A lysine on a loop of citrate lyase holo-[acyl-carrier protein] synthase from Peptoniphilus indolicus offers a positive charge at one end of our site. The site continues across a strand to a helix bearing acidic residues and a tyrosine. Our binder is an antibody Fv. Every structure and outcome here comes from computation, and none from experiment.

The target: MEENLKDNIFNDGSRPSIVEVMDRREERVYQIRQLLNSENCVVCLKLNIPGEVKNNDWILKVFDKAVEKIDKKLLENGIDIEKKSVQNLKTGPEYIFSVIEDSKIIKEYMVEIEEETPIGRLYDIDVETADGSVSRQDINKEERKCFICDKPSKICSSSRAHSVEEMLAYISGLILNEIE

The starting design: VH: QVQLVQSGAEVKKPGASVKVSCKASGYDFDFLTIHWVRQAPGQGLEWMGTINPGFGRTNYAQKFQGRVSMTRDTSTSTVYMELSSLRYEDTAVYYCAREGDPFVTVKPTYGGIGLEYWGQGTLVTVSS VL: QSVLTQPASVSGSPGQSITISCTGTSSEVDSLMFVSWYQQHPGKAPKLMIYEVNKRASGVSSRFSGSKSGNTASLTISGLQAEDEADYYCFSDLSNGGYVFGGGTKLTVL

Co-folded model of the target and the binder:
């Protein structure tokens, strides 16, 4: 409780190379395609953490809570998970699962999880189908917002409005408040 | 039910090459990474590299760069490790090992990352 | 020489607890978040005991536990038994995307 909030919780943890990040991206695409069929969709949860540290005990705690929120949302709506994987990776933890359900309905639930709390801005929950990704625009939702300001994330990122250090300090505060 | 069955022992002369096979069964071959690990007599375990059979991506230990080649044949569910320019110190038992399956189905069973299944080992002897 | 340092040997009496360390002080070793531990009896392939620092592999006795602190991972075996006599290796990822085994520790049960 009296932890000095000047401390950045991203000082320790895994630091994957650019090659490892790119390799994981390709592996993930392969895994998703192996799960997809004409009747299902595949959901992928990742955390949107800037900087070089992509995994540590704090990140895992945030991830575990996000998994719990997803599983609870699905259970409350009577949706059974077909196949799932919780992967603790050097490039960051990932949750990948398939469901037989309308992909737009699934996307709506995932956006609700992303938006219901401030920490949800760290969640990057993609919904994939055999025909491609389901976007927020496909369900008439606004683009994802920046962590710090209310500008769309694409605009804030492309303008480099915030330093990595500023973003990590803000995110550290969000994580500490969420987990306590 | 998961099995990794390796090719038999080999005797090679210095300067030659050896190609060890590892046939996988009991799981979706394309999905999971295979590691190659060797152990010289009386010595510890030494990591040589990985191959992901699905997209054929390899990663080799620096010590073996330029001498090792890992390939796969998806039609036979087999991975290969070839070591060239053999030296006496390459005499070792060579193992293939598979990472744990991170995916579950109806019953939640946690998959783990670690070298969960090992082949029986292949002795390669380099002698003149 | 491995960049993961283990003691060459440790010993204990039946019923005691022992700890085997695995230290990665080189910048080549990443975070030790994914360290795993292997037991090897003579003439046999290694057996996975612990993965991801502290998770037991299927069928492994609760007498085996893992932890880490800073740049050191530890394997602890409580209630030592004769069959625990074996070689033990830690295994971790490297900053450059490869992997490495520790040098190995011979456990003797006296």
């Amino acid at each position: 409780m009296e932890e000095n909030l000047k401390d950045n919780i991203f000082n320790d943890g895994s630091r994957p190379s650019i090659v490892e990040v790119m390799d994981r991206r390709e592996e993930r695409v392969y895994q998703i395609r192996q799960l997809l069929n004409s009747e299902n969709c595949v959901v992928c949860l990742k955390l949107n953490i800037p900087g070089e540290v992509k995994n540590n005990d704090w990140i895992l705690k945030v991830f575990d809570k996000a998994v719990e929120k997803i599983d609870k949302k699905l259970l409350e709506n009577g949706i059974d998970i077909e196949k799932k994987s919780v992967q603790n990776l050097k490039t960051g933890p990932e949750y990948i699962f398939s469901v037989i359900e309308d992909s737009k309905i699934i996307k709506e639930y995932m956006v609700e999880i992303e938006e219901e709390t401030p920490i949800g801005r760290l969640y990057d929950i993609d919904v994939e189908t055999a025909d491609g990704s389901v976007s927020r625009q496909d369900i008439n939702k606004e683009e994802r917002k920046c962590f710090i300001c209310d500008k769309p994330s694409k605009i804030c990122s492309s303008s480099r409005a915030h330093s990595v250090e500023e973003m990590l300090a803000y995110i550290s505060g969000l994580i500490l408040n969420e987990i306590e | 039910q998961v099995q990794l069955v390796q090719s038999g022992a080999e005797v090679k002369k210095p300067g030659a090459s050896v190609k060890v096979s590892c046939k996988a069964s009991g799981y979706d071959f394309d999905f999971l990474t295979i590691h190659w690990v060797r152990q010289a007599p009386g010595q510890g375990l030494e990591w040589m590299g990985t191959i992901n059979p699905g997209f054929g991506r390899t990663n080799y230990a620096q010590k073996f760069q330029g001498r090792v080649s890992m390939t796969r044949d998806t039609s036979t569910s087999t991975v290969y490790m070839e070591l060239s320019s053999l030296r006496y110190e390459d005499t070792a038992v060579y193992y293939c090992a598979r990472e744990g399956d991170p995916f579950v189905t109806v019953k939640p069973t946690y998959g783990g990352i670690g070298l969960e299944y090992w082949g029986q080992g292949t002795l390669v002897t380099v002698s003149s | 020489q491995s960049v993961l340092t283990q003691p060459a040997s440790v010993s204990g009496s039946p019923g005691q607890s022992i700890t085997i360390s695995c230290t990665g002080t080189s910048s080549e070793v990443d975070s030790l978040m994914f360290v795993s531990w292997y037991q090897q009896h003579p003439g046999k392939a290694p057996k996975l005991m612990i993965y991801e620092v502290n998770k037991r592999a299927s069928g492994v006795s609760s007498r085996f536990s893992g932890s880490k602190s800073g740049n050191t991972a530890s394997l602890t075996i409580s209630g030592l038994q004769a069959e625990d006599e074996a070689d033990y290796y830690c295994f971790s990822d490297l900053s450059n995307g490869g992997y490495v085994f520790g040098g190995g520790t011979k456990l003797t049960v006296l």

Numbering is sequential along each chain. Binder residues carry VH or VL, and the rest are the target's. Initially, VL surrounds the lysine, K90, while VH covers the strand and helix.

## Candidate 1

VH F31->L + VL S31->Y is predicted to be harmless. In CDR-H1, leucine keeps the phenylalanine's packing on Y30 and Q34 but loses Q31. In CDR-L1, tyrosine rests on D12 and G13, where serine only grazed the loop. The trade brings no net gain, so we keep the start.

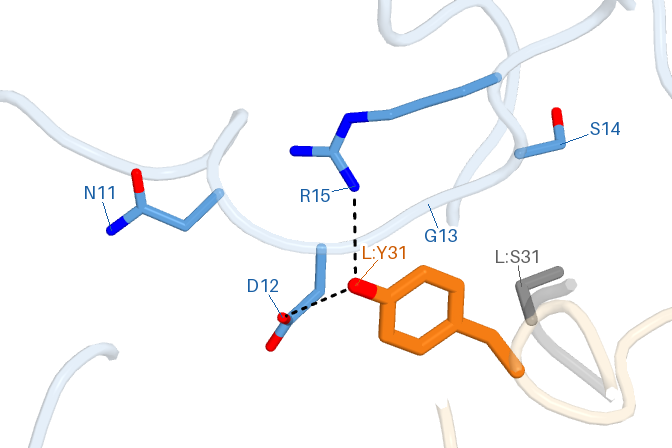
VL S31->Y near D12, G13 and S14, with the old side chain gray, the new one orange and target residues blue. These views use one predicted model apiece and draw its polar contacts as dashes; a bond that most other predictions lack is treated as absent in the text.

## Candidate 2

VL M33->N + VL F34->I is predicted to be very harmful. The methionine lay against N55, N56 and L60, and the phenylalanine against N88, L89 and K90. Now the model cannot place the binder reliably. Shrinking both side chains probably removes too much nonpolar surface.

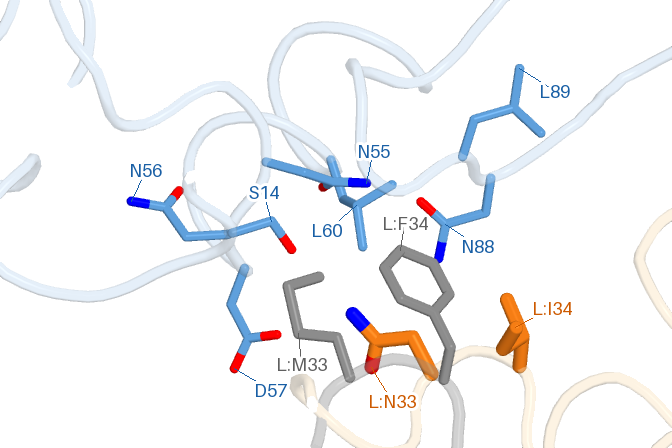
VL M33->N + VL F34->I beside N55, N56, L60, N88 and L89.

## Candidate 3

With VH F31->L + VH V104->Y, the prediction is again a harmless change, which we leave behind. Leucine gives up Q31 as before. Tyrosine keeps the valine's packing and backbone hydrogen bond with K84, plausibly because a main-chain bond asks little of the side chain.

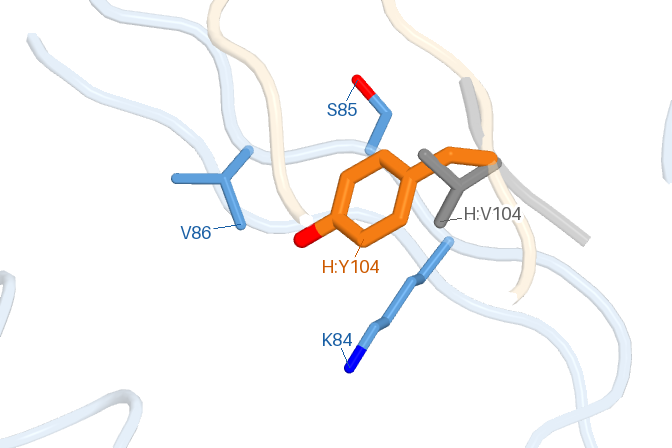
VH V104->Y alongside K84, S85 and V86.

## Candidate 4

VL F34->Y + VL D93->Y is predicted to be severely harmful. Both original residues met K90, the ring by packing and the aspartate through a salt bridge. No dependable pose remains. Losing the charge or crowding the lysine could explain this, but we cannot separate the two substitutions.

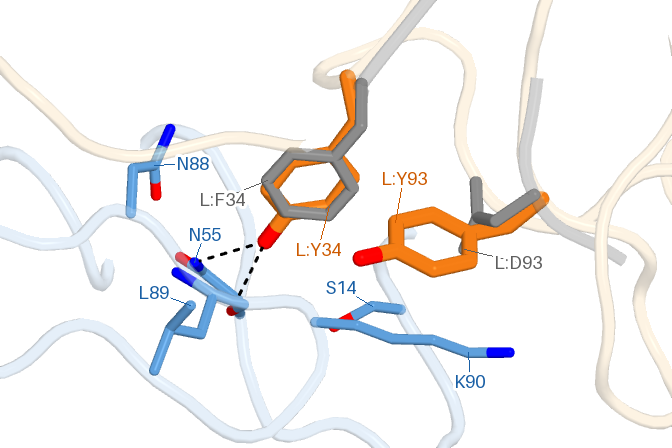
VL F34->Y + VL D93->Y near N88, L89 and K90.

## Candidate 5

VH N52->F + VH Y110->R is predicted to be helpful and becomes the running best. Neither original residue had a steady contact. The new CDR-H2 ring packs on E27 and Y30, while the arginine brushes V86 and N88. Nearby, VH D30 gains a hydrogen bond to Y30, and VH F55 packs there too, although VH T105 leaves K83. Fuller coverage of the helix is a likely reason, though the pair shares the credit.

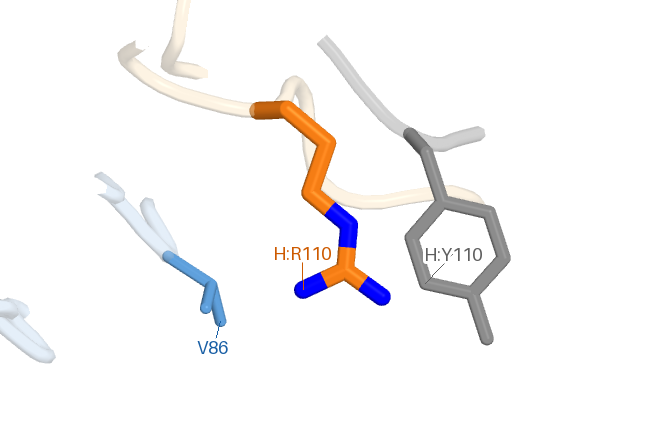
VH Y110->R near V86, with the old binder laid onto the new pose.

## Candidate 6

For VH F52->I + VH P102->A + VL F34->Y + VL E52->Y, the predicted effect is very harmful. These substitutions disturb the ring on E27 and Y30, the proline on S85 and Q87, the ring beside K90, and a hydrogen bond to N88. The pose becomes too uncertain to tell us which matters most.

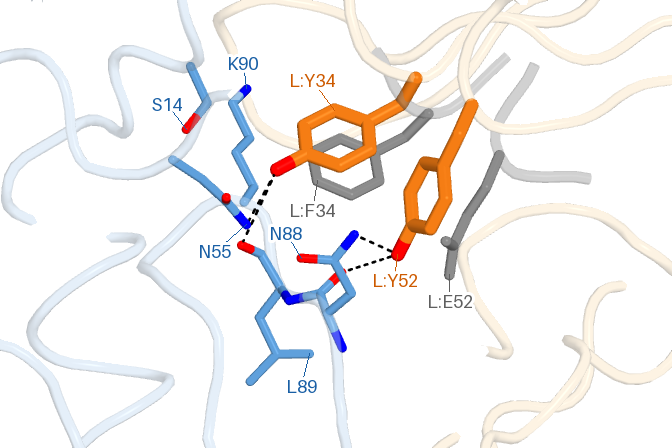
VL F34->Y + VL E52->Y near N55, N88, L89 and K90.

## Candidate 7

VH F52->Y + VH T105->D is predicted to be harmless, leaving the running best unchanged. Tyrosine keeps the packing on E27 but not on Y30, suggesting that either ring can serve. Aspartate, like threonine, only skims E82.

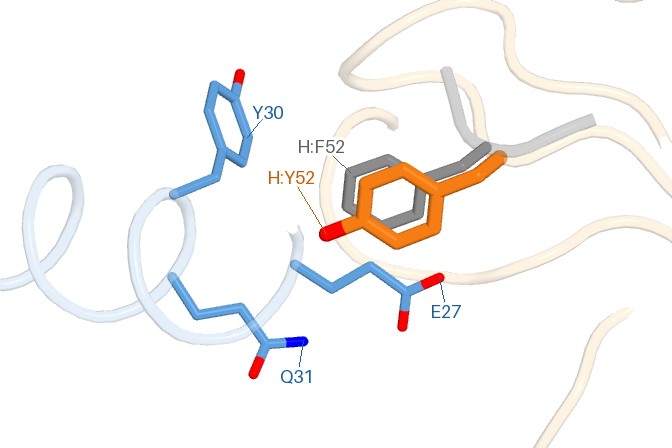
VH F52->Y beside E27, Y30 and Q31.

## Candidate 8

VH G54->V + VH G112->S comes out as harmless in the prediction and is not kept. Valine packs on Y30, which glycine hardly reached, while serine loses a faint contact with N88. Meanwhile VH F52 leaves Y30, VH F31 leaves Q34 and VH P108 leaves V86, so gains and losses may cancel.

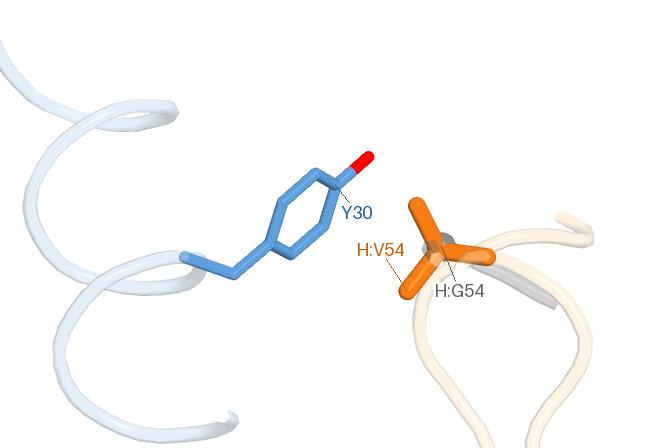
VH G54->V next to Y30.

## Candidate 9

VH G54->F + VH R110->I is predicted to be harmful. The added ring reaches Y30, but VH D30 loses its hydrogen bond and packing there, and VH F52 also lets go. Isoleucine drops the arginine's light touch on V86 and N88. The bulky ring may displace better contacts than it makes.

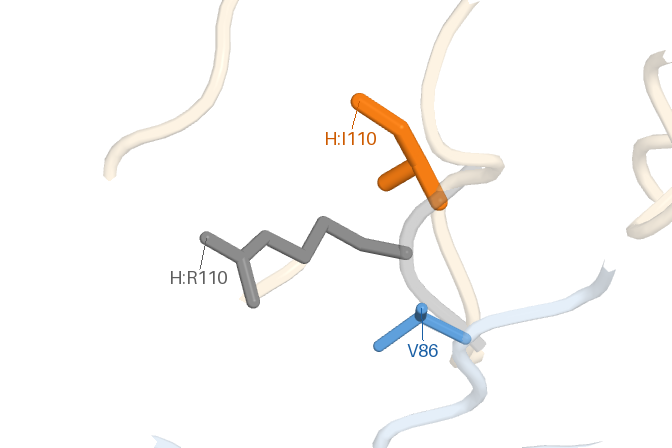
VH R110->I near V86.

## Candidate 10

VH F31->M + VH G54->A is predicted to be helpful, and we carry both forward. Flexible methionine adds Q31 to the phenylalanine's contacts with Y30 and Q34. Alanine packs on Y30, and although VH F52 loses that contact, VH F55 gains E27. A methyl group may be enough here, but its contribution is not isolated.

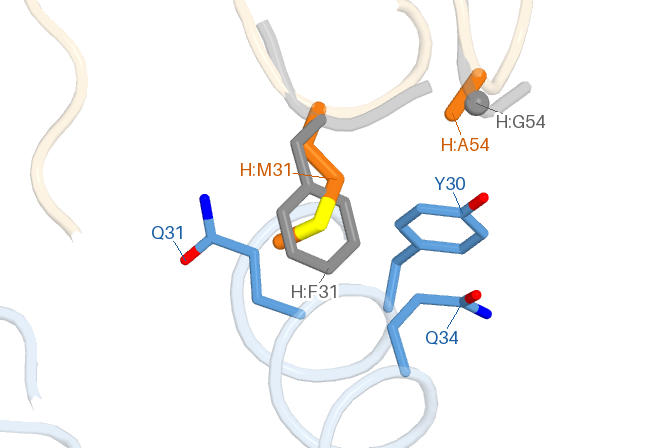
VH F31->M + VH G54->A against Y30, Q31 and Q34.

## Candidate 11

The CDR-H3 set VH V106->D + VH T109->S + VH G112->S + VH I113->H is predicted to be helpful, giving a new running best. Backbone hydrogen bonds to K84 disappear from VH positions 104 and 106. VH S109 grazes V86 as threonine did. VH S112 newly brushes L89, and VH H113 brushes N88, L89 and K90. These faint contacts do not explain the gain.

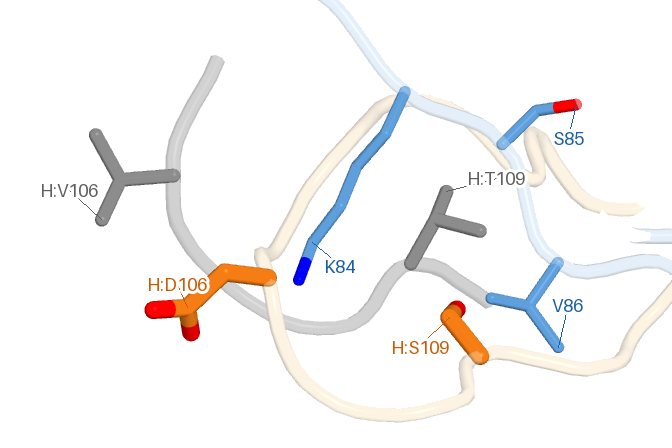
VH T109->S + VH V106->D near K84, S85 and V86.

## Candidate 12

VH R57->G + VH K107->E is predicted to be harmful. The arginine formed salt bridges with D23, E26 and E27, and glycine replaces none of them. VH F55 also leaves Y30. VH position 107 has no steady contact either way, so the missing arginine is the likelier cause.

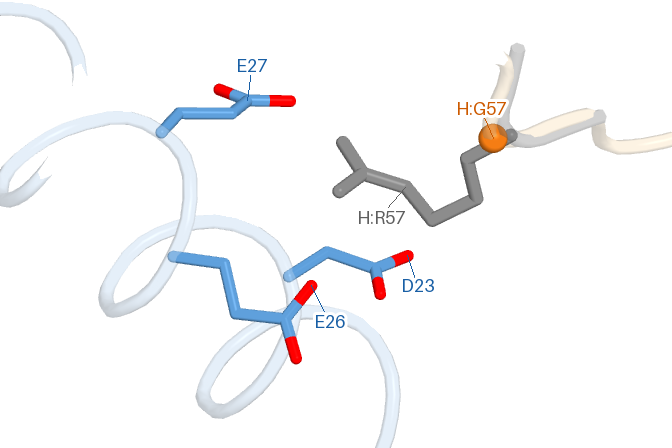
VH R57->G facing D23, E26 and E27.

## Candidate 13

VH F52->K + VL D30->E is predicted to be strongly harmful. Lysine swaps the ring's packing on E27 for a salt bridge, while VH F55 and VH R57 both lose E27. The longer glutamate keeps its hydrogen bond to the R15 backbone and adds packing on S14, but loses the salt bridge to K90. The new charge pair seems poor compensation for the established ones.

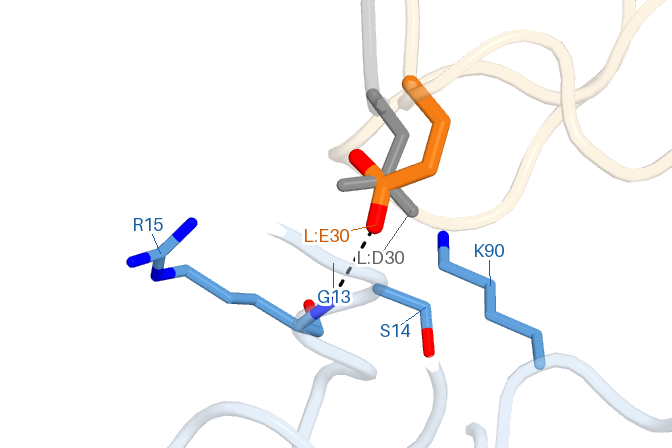
VL D30->E near S14, R15 and K90.

## Candidate 14

VH R57->L + VL F34->Y is predicted to be very harmful. Leucine packs on D23 and E26 but cannot form the arginine's salt bridges. Tyrosine keeps the phenylalanine's packing and adds hydrogen bonds to N55 and the L89 and K90 backbone. It can therefore fit, but those bonds apparently cannot offset the lost charge.

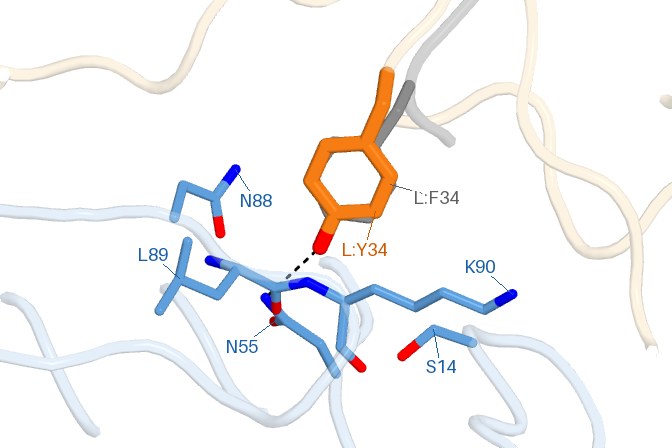
VL F34->Y beside N55, N88, L89 and K90.

## What the target wants

The overall best is candidate 11, which also carries the substitutions of candidates 5 and 10. It is predicted to be far better than the start, with a confidently modelled interface.

Its sequence: VH: QVQLVQSGAEVKKPGASVKVSCKASGYDFDMLTIHWVRQAPGQGLEWMGTIFPAFGRTNYAQKFQGRVSMTRDTSTSTVYMELSSLRYEDTAVYYCAREGDPFVTDKPSRGSHGLEYWGQGTLVTVSS VL: QSVLTQPASVSGSPGQSITISCTGTSSEVDSLMFVSWYQQHPGKAPKLMIYEVNKRASGVSSRFSGSKSGNTASLTISGLQAEDEADYYCFSDLSNGGYVFGGGTKLTVL

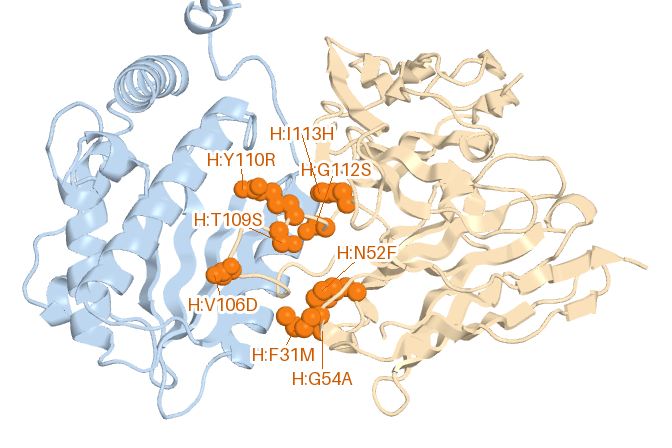
The whole final complex, with the target pale blue, the binder pale orange and side chains that differ from the start as orange spheres.

On the helix, the predictions favor arginine at VH 57 facing D23, E26 and E27, with aromatic rings at VH 52 and VH 55. Around Y30, they favor a hydrogen bond from VH D30, methionine at VH 31 and a small alanine at VH 54. VH P102, VH F103 and VH P108 cover the strand, where backbone bonds to K84 appear dispensable.

At the other end, they favor keeping the aspartates at VL 30 and VL 93 beside K90, nonpolar packing from VL M33 and VL F34, and VL E52 hydrogen-bonded to N88.

They disfavor removing the VH 57 charge, losing the VH 52 ring, placing a ring at VH 54 and remodelling the VL residues around K90. Every candidate with VL F34->Y fares much worse, but it never appears alone. Since all substitutions come in groups, these preferences remain inferences.